# Mutating a nanobody against a bacterial PqqD family protein

The target, a bacterial PqqD family protein: MSDNESGTPRAKWSRSQRFRLTPAGRDAGNSYRQDIVASRAEAGRKSFDEARGAWAARLALEPTDGLYLGELLEAPRTIQEIVAALDGCGPQRSDVRPAIERLVHVRMMELVEPPPAPPAPRWRW

The starting binder, a 114-residue nanobody: QVQLQESGGGLVQAGGSLRLSCAASGSISSFALMGWYRQAPGKQREFVAISDGALGAIAGSVKGRFTISRDNAKNTVYLQMNSLEPEDTAVYYCNVDRFGPEYWGQGTQVTVSA

Predicted complex (target, then binder):
């Protein structure tokens, strides 16, 4: 762990933690789909790598980020759900959590707040 | 692994209608893009329509005549083709795009006679 005076290890998200797109993340995910669709329709089509590379460069994101953003367009999801949905699409399972952490850090994704905890039992003060 | 099966092609007179279907087997994300491309003899394959069930795009040349729809419970995409013209004659290919990896059907022939 970097000794940047935080000293605190990264908090472990629970397995049930869901993530959703911020407004910026939704715009980015929709633009990814639009850019991919446009690249399919153009005469002299760009390759997938060229299309997603150009998209990523425009947004200062990584080319694979389009996959992660896309999985959240319809609903919030846990990391396990994102891993399962992207099986066979290129990213390794170990790549997903660090990518989600980065996308939260750059405000493309955010944690979904859990419902409020029940009140503590009255007999334990 | 996704396998795709198109159906619904055939011969139809100009002005007629056809409905193409494409059923996907295997595991797909509910957010995958499903759609249609077509290729006429001697021409490049061209985009027709694509949809994730809520968002989509349709080629300008068929806008107003063709409609794309999905049945997510069956992993099936449909292309309703109305007011068909001889220029719509082509092999129509189903496409599934999992935001990068693509899968293609074998194609179904649509022939529109004058």
């Amino acid at each position: 762990m970097s000794d940047n005076e935080s000293g605190t290890p990264r908090a472990k998200w629970s397995r049930s933690q869901r993530f959703r797109l911020t407004p910026a993340g939704r715009d980015a995910g929709n633009s990814y789909r639009q850019d991919i669709v446009a690249s399919r329709a153009e005469a002299g089509r760009k390759s997938f790598d060229e299309a997603r590379g150009a998209w990523a460069a425009r947004l200062a994101l990584e080319p694979t980020d389009g996959l992660y953003l896309g999985e959240l367009l319809e609903a919030p999801r846990t990391i396990q759900e994102i891993v399962a949905a992207l099986d066979g699409c290129g990213p390794q399972r170990s790549d997903v959590r660090p990518a989600i952490e980065r996308l939260v850090h750059v405000r493309m994704m955010e944690l979904v707040e859990p419902p409020p905890a029940p009140p503590a039992p009255r007999w334990r003060w | 692994q996704v396998q795709l099966q198109e159906s619904g092609g055939g011969l139809v007179q100009a002005g007629g209608s056809l409905r193409l279907s494409c059923a996907a087997s295997g595991s797909i994300s509910s957010f995958a893009l499903m759609g249609w491309y077509r290729q006429a003899p001697g021409k490049q394959r061209e985009f027709v329509a694509i949809s994730d069930g809520a968002l989509g795009a349709i080629a300008g040349s068929v806008k107003g005549r063709f409609t794309i729809s999905r049945d997510n419970a069956k992993n099936t995409v449909y292309l309703q083709m109305n007011s068909l013209e001889p220029e719509d004659t082509a092999v129509y290919y189903c496409n599934v795009d999992r935001f990068g990896p693509e899968y293609w059907g074998q194609g179904t022939q649509v022939t529109v006679s004058a």

The site is mostly helical. It includes the target's Y32 to A41 stretch, F48, L67, G70, E71, A85 and L86, with R45 and D87 to C89 in loops. The nanobody meets it with all three CDR loops and part of its framework. Numbering runs sequentially along each chain and follows no antibody scheme.

All structures and outcomes here are computed rather than measured, and real binding may differ. Each trial mutates the parent, meaning the best design so far.

## Trial 1: F31W and I50V

Do F31W in CDR1 and I50V in CDR2 damage binding? They don't; predicted binding improves greatly, and this variant becomes the parent.

Binder F31 rested on the target's E71 and E74. In a shifted pose, W31 lies against target Y32, R33, L67 and G70 and hydrogen-bonds to E71. Tryptophan offers both a broader ring and a hydrogen-bond donor, which may explain the fit. Binder I50 grazed target V37, whereas V50 packs against R40. Binder E102 loses its salt bridge to target R45. With so much moving, neither mutation can take sole credit.

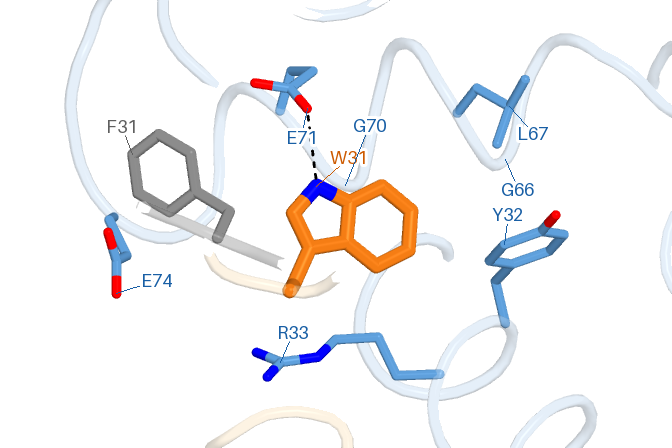
F31W, with the old side chain in gray, the new one in orange, and target residues including Y32, R33, L67 and E71 in blue. In every panel, a dashed line is a polar contact in that particular model; the discussion ignores those that don't recur across predictions.

## Trial 2: W31R and V50Q

What happens if we go with W31R and V50Q? Predicted binding gets much weaker, and the parent stays.

The model cannot place this variant confidently, so there are no new contacts to read. Both mutations replace nonpolar packing surface with flexible, polar side chains, and either could be responsible.

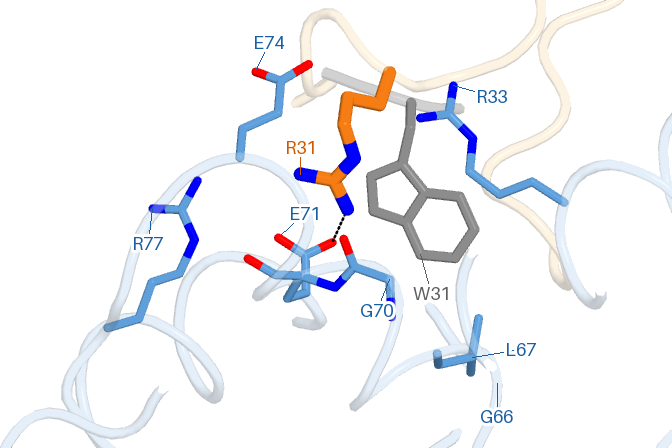
W31R, with target residues including R33, L67, E71 and E74.

## Trial 3: D52G

If the D52G variant were built, would it beat the parent? Probably not; it is predicted to fall short.

Binder D52, in CDR2, forms a salt bridge and a backbone hydrogen bond with target R33, and touches V37. Glycine keeps only the backbone bond. Losing the acidic side chain beside a positive arginine is the likely cost.

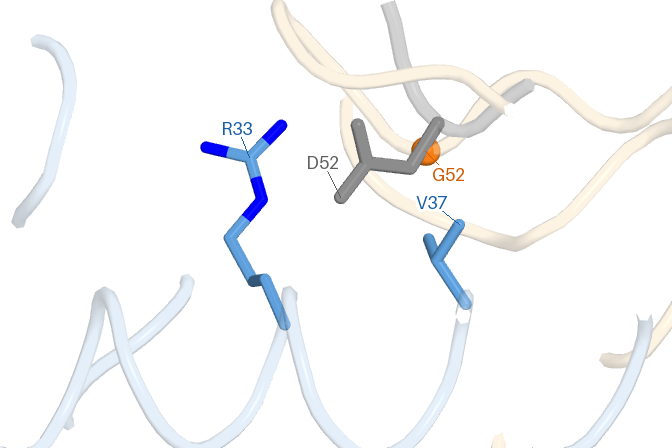
D52G, with target R33 and V37.

## Trial 4: A57F and F99V

Can we say that the variant with A57F and F99V outperforms the parent? No; it is predicted to do far worse.

Binder A57, in CDR2, only brushes target V37 and A41, while F99, in CDR3, sits among the hydrophobic F48, L67, L86 and C89. The variant has no reliable modelled position. Crowding at 57 and lost packing at 99 are both plausible, and this trial cannot separate them.

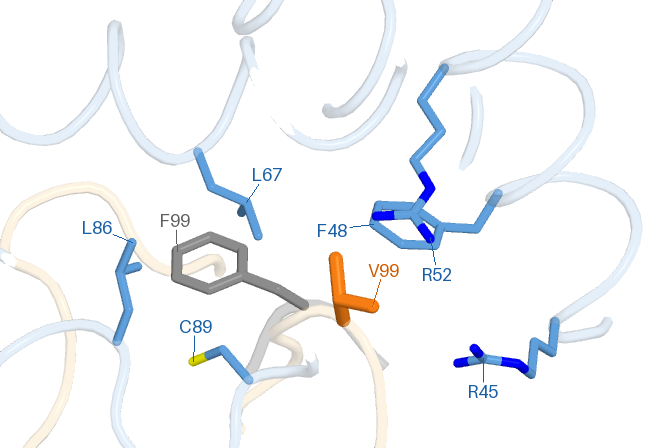
F99V, with target residues including F48, L67, L86 and C89.

## Trial 5: F99T

Does F99T on its own harm binding? It does; predicted binding suffers badly.

Threonine still touches target F48, L67 and C89, and even adds a hydrogen bond to the C89 backbone. But it misses L86, and neighboring binder R98 loses its bond to the backbone of target D87. A new hydrogen bond apparently cannot replace a large ring in this hydrophobic pocket.

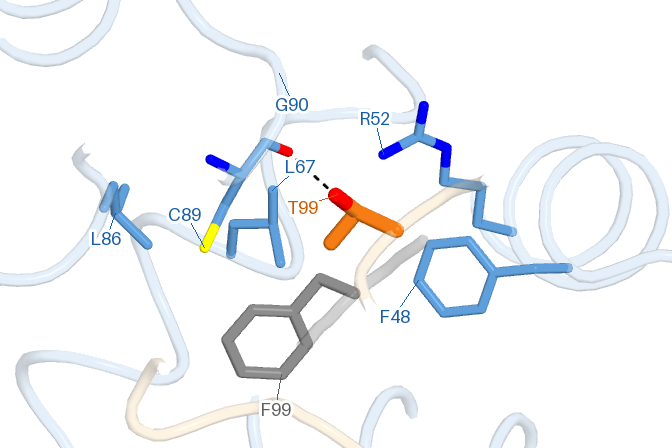
F99T, with target residues including F48, L67, L86 and C89.

## Trial 6: W31N

What does W31N do to binding? It weakens it in the prediction, so tryptophan stays.

Asparagine hydrogen-bonds to target R33 and touches G70, but gives up the packing on Y32 and L67 and the bond to E71. Small gains in CDR3 do not compensate. This single mutation suggests that the broad ring of W31 matters in its own right.

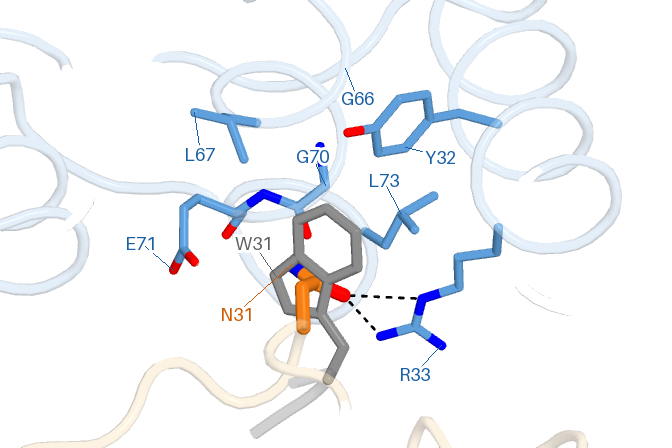
W31N, with target residues including Y32, R33, L67, G70 and E71.

## Trial 7: G56W and F99V

Would a nanobody carrying G56W and F99V beat the parent? Probably not; it is predicted to fall far short.

At binder position 56, in CDR2, tryptophan merely grazes target V37, as glycine did. Binder V99 touches target F48, R52, L67, C89 and G90 but misses L86, and binder R98 again loses its bond to target D87. The resemblance to F99T points toward position 99, though G56W may contribute.

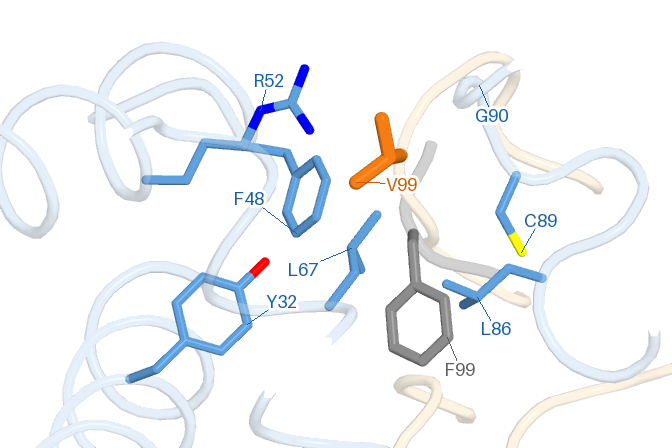
F99V, with target residues including F48, R52, L67, L86 and C89.

## Trial 8: L55N

Is it fair to say that L55N outperforms the parent? Yes; it is predicted to bind better, and it becomes the new parent.

Binder L55, in CDR2, lay against target R33, Q34 and V37. Asparagine keeps only V37, so the contacts do not explain the gain. Perhaps a polar side chain is more comfortable than leucine beside the polar R33 and Q34.

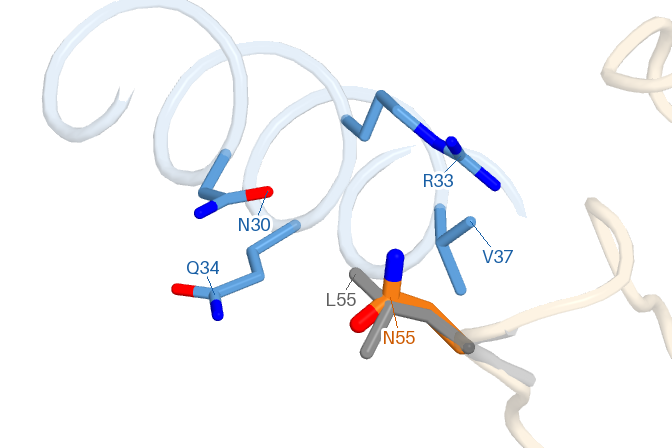
L55N, with target N30, R33, Q34 and V37.

## Trial 9: D52N

Does D52N damage binding? It does; the predicted loss is large.

Asparagine has nearly the shape of aspartate but no charge. It still touches target R33 and V37, yet both the salt bridge and the backbone hydrogen bond to R33 disappear, and binder N55 loses contact with target V37. Together with D52G, this suggests that the position needs its negative charge.

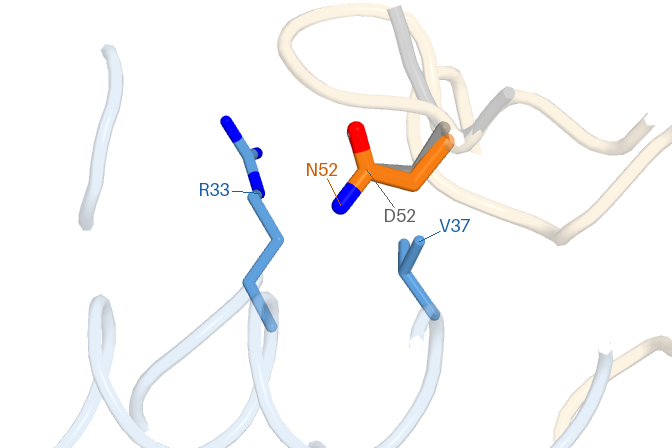
D52N, with target R33 and V37.

## Trial 10: L33I

What happens if we make L33I in the binder's CDR1? Predicted binding gets weaker, so leucine stays.

Binder L33 packs against target I36, V37 and R40. Isoleucine keeps I36 and V37 but loses R40, and binder F99 slips off target L86. The two side chains are equal in size, but isoleucine branches closer to the backbone, which may shorten its reach.

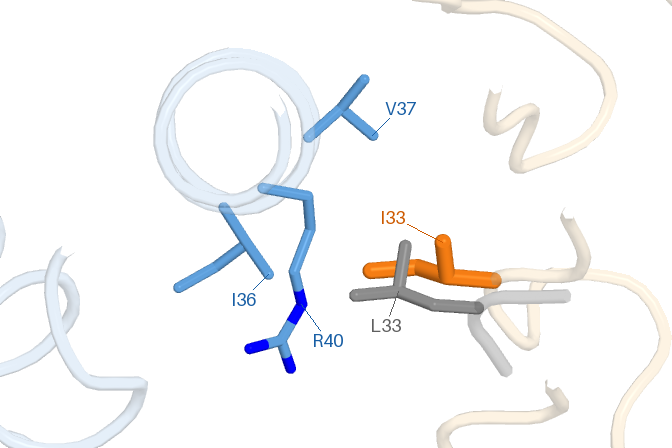
L33I, with target I36, V37 and R40.

## Trial 11: F99L and G100N

Suppose we built the variant with F99L and G100N: would it beat the parent? That is unlikely; it is predicted to be far weaker.

Binder L99 keeps target F48 and L67 but loses L86 and C89. At position 100, a glancing contact with target F48 becomes one with G88. Hydrogen bonds from binder D52 to target R33 and from binder R98 to target D87 also go. Leucine may underfill the pocket, or replacing the flexible glycine may distort CDR3.

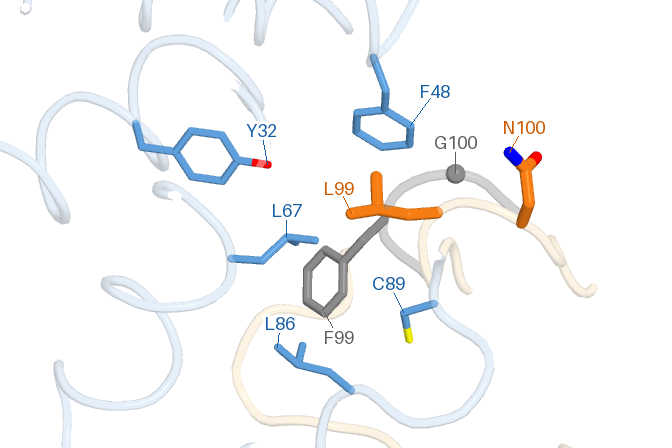
F99L and G100N, with target Y32, F48, L67, L86 and C89.

## Trial 12: F99S

Can we claim that F99S outperforms the parent? No; it underperforms by a wide margin in the prediction.

Serine touches target F48 and L67 but reaches neither L86 nor C89. As with threonine, a small polar side chain probably leaves much of the hydrophobic pocket empty.

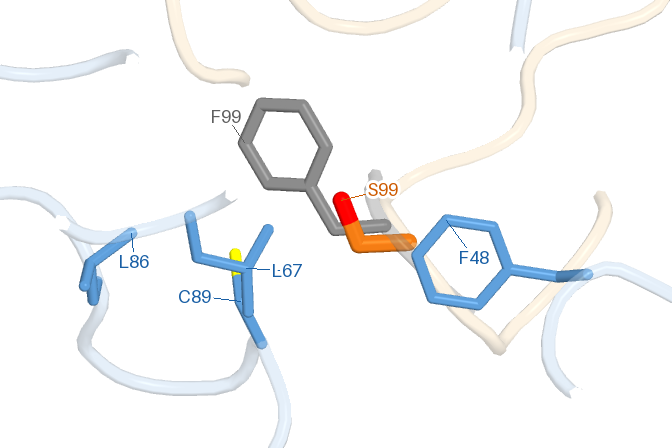
F99S, with target F48, L67, L86 and C89.

## Trial 13: P101H

Does P101H hurt binding? It doesn't; predicted binding improves, and the mutation joins the parent.

Binder P101, in CDR3, only skimmed target G88 and C89, whereas histidine packs against C89. Binder R98 gains a hydrogen bond to the backbone of target A85, although F99 loses contact with target F48. The new ring may add useful packing, or removing proline's rigidity may let the loop settle.

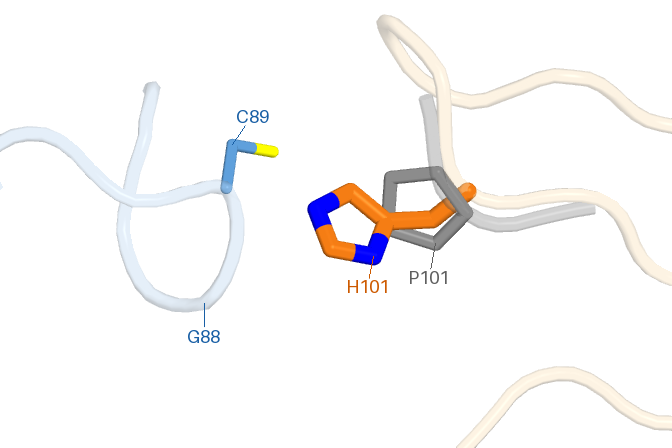
P101H, with target G88 and C89.

## Trial 14: G56S

What happens to binding with G56S? Very little; the prediction is roughly unchanged, and the parent keeps glycine.

Serine, like glycine, only brushes target V37. This position seems peripheral, with room for a small side chain but no evident use for a hydroxyl.

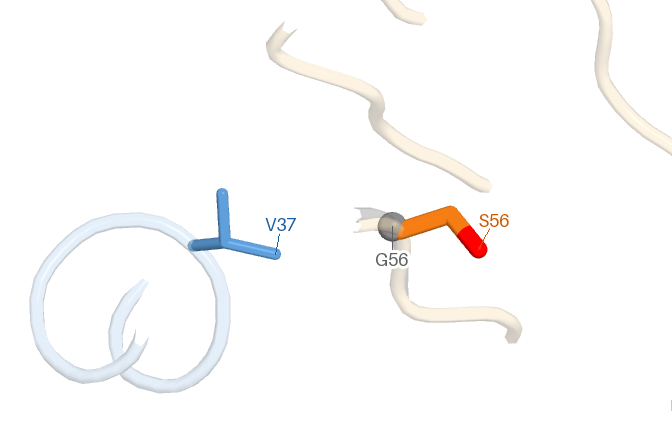
G56S, with target V37.

## Trial 15: L33M

If the L33M variant were built, would it beat the parent? Probably not; the two are predicted to be even, and leucine stays.

In this parent, binder L33 packs against target I36 and R40. Methionine keeps both and adds V37, while binder N55 picks up target Q34, with no net benefit. Unlike isoleucine, methionine retains R40, which fits the idea that reach matters here.

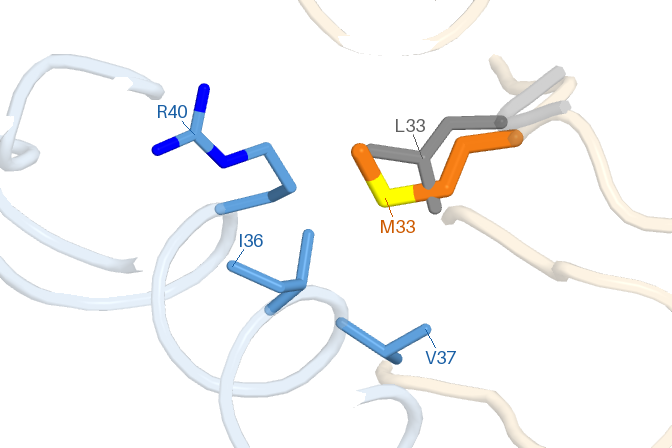
L33M, with target I36, V37 and R40.

## Trial 16: W31I and N55L

Is it true that the variant with W31I and N55L outperforms the parent? No; it is predicted to do far worse.

Binder I31 keeps target L67 and G70 but loses Y32, R33 and E71. Binder L55 returns to target R33 and Q34 and leaves V37. Binder D52 also loses its backbone bond to target R33, and binder F99 its contact with target L86. Earlier single mutations favored both W31 and N55, so both changes probably cost something.

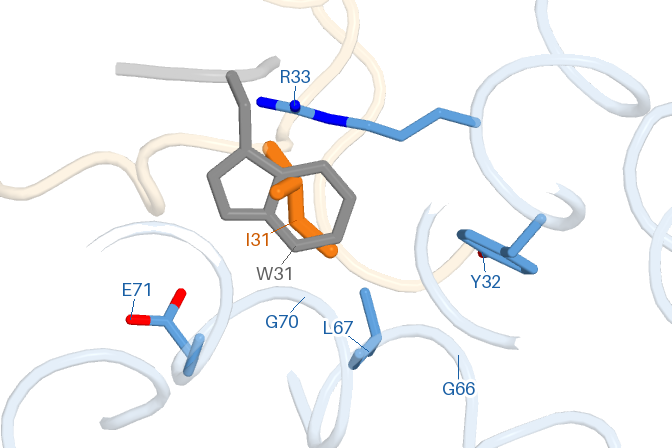
W31I, with target residues including Y32, R33, L67, G70 and E71.

## The final design

The best design comes from trial 13 and carries F31W, I50V, L55N and P101H. It is predicted to bind far better than the starting nanobody, with a confidently modelled interface.

Its sequence: QVQLQESGGGLVQAGGSLRLSCAASGSISSWALMGWYRQAPGKQREFVAVSDGANGAIAGSVKGRFTISRDNAKNTVYLQMNSLEPEDTAVYYCNVDRFGHEYWGQGTQVTVSA

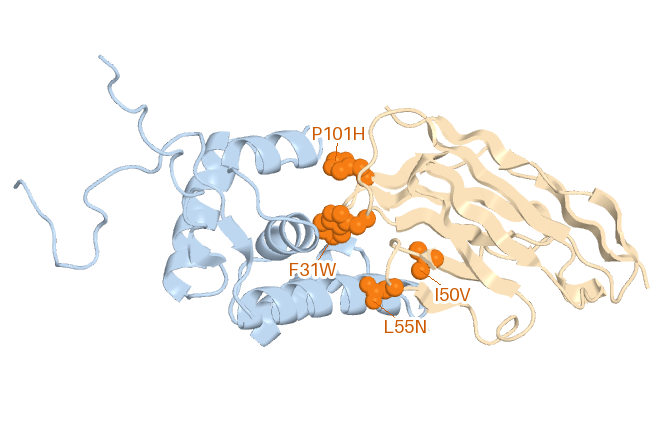
The whole final complex, with the target in pale blue, the binder in pale orange, and side chains that differ from the start as orange spheres.

## What this target wants from a binder

The predictions favor large aromatic side chains at binder positions 31 and 99. W31 covers target Y32, R33, L67 and G70 and hydrogen-bonds to E71, while F99 packs against target L67, L86 and C89. They also favor a negative charge at binder 52, paired with target R33.

Around these anchors, the model prefers leucine or methionine at binder 33, reaching target I36 and R40, asparagine over leucine at 55, and histidine over proline at 101. Position 56 accepts glycine or serine.

Other binder contacts support the final model but are never tested alone. R98 bonds to the backbone of target A85 and D87, and V50 and framework F47 pack against target R40. Framework Y37 hydrogen-bonds to target R45, which also regains its salt bridge with binder E102.

The predictions argue against shrinking either aromatic anchor, neutralizing D52, or placing isoleucine at binder 33. A new hydrogen bond does not make up for a lost ring at either anchor.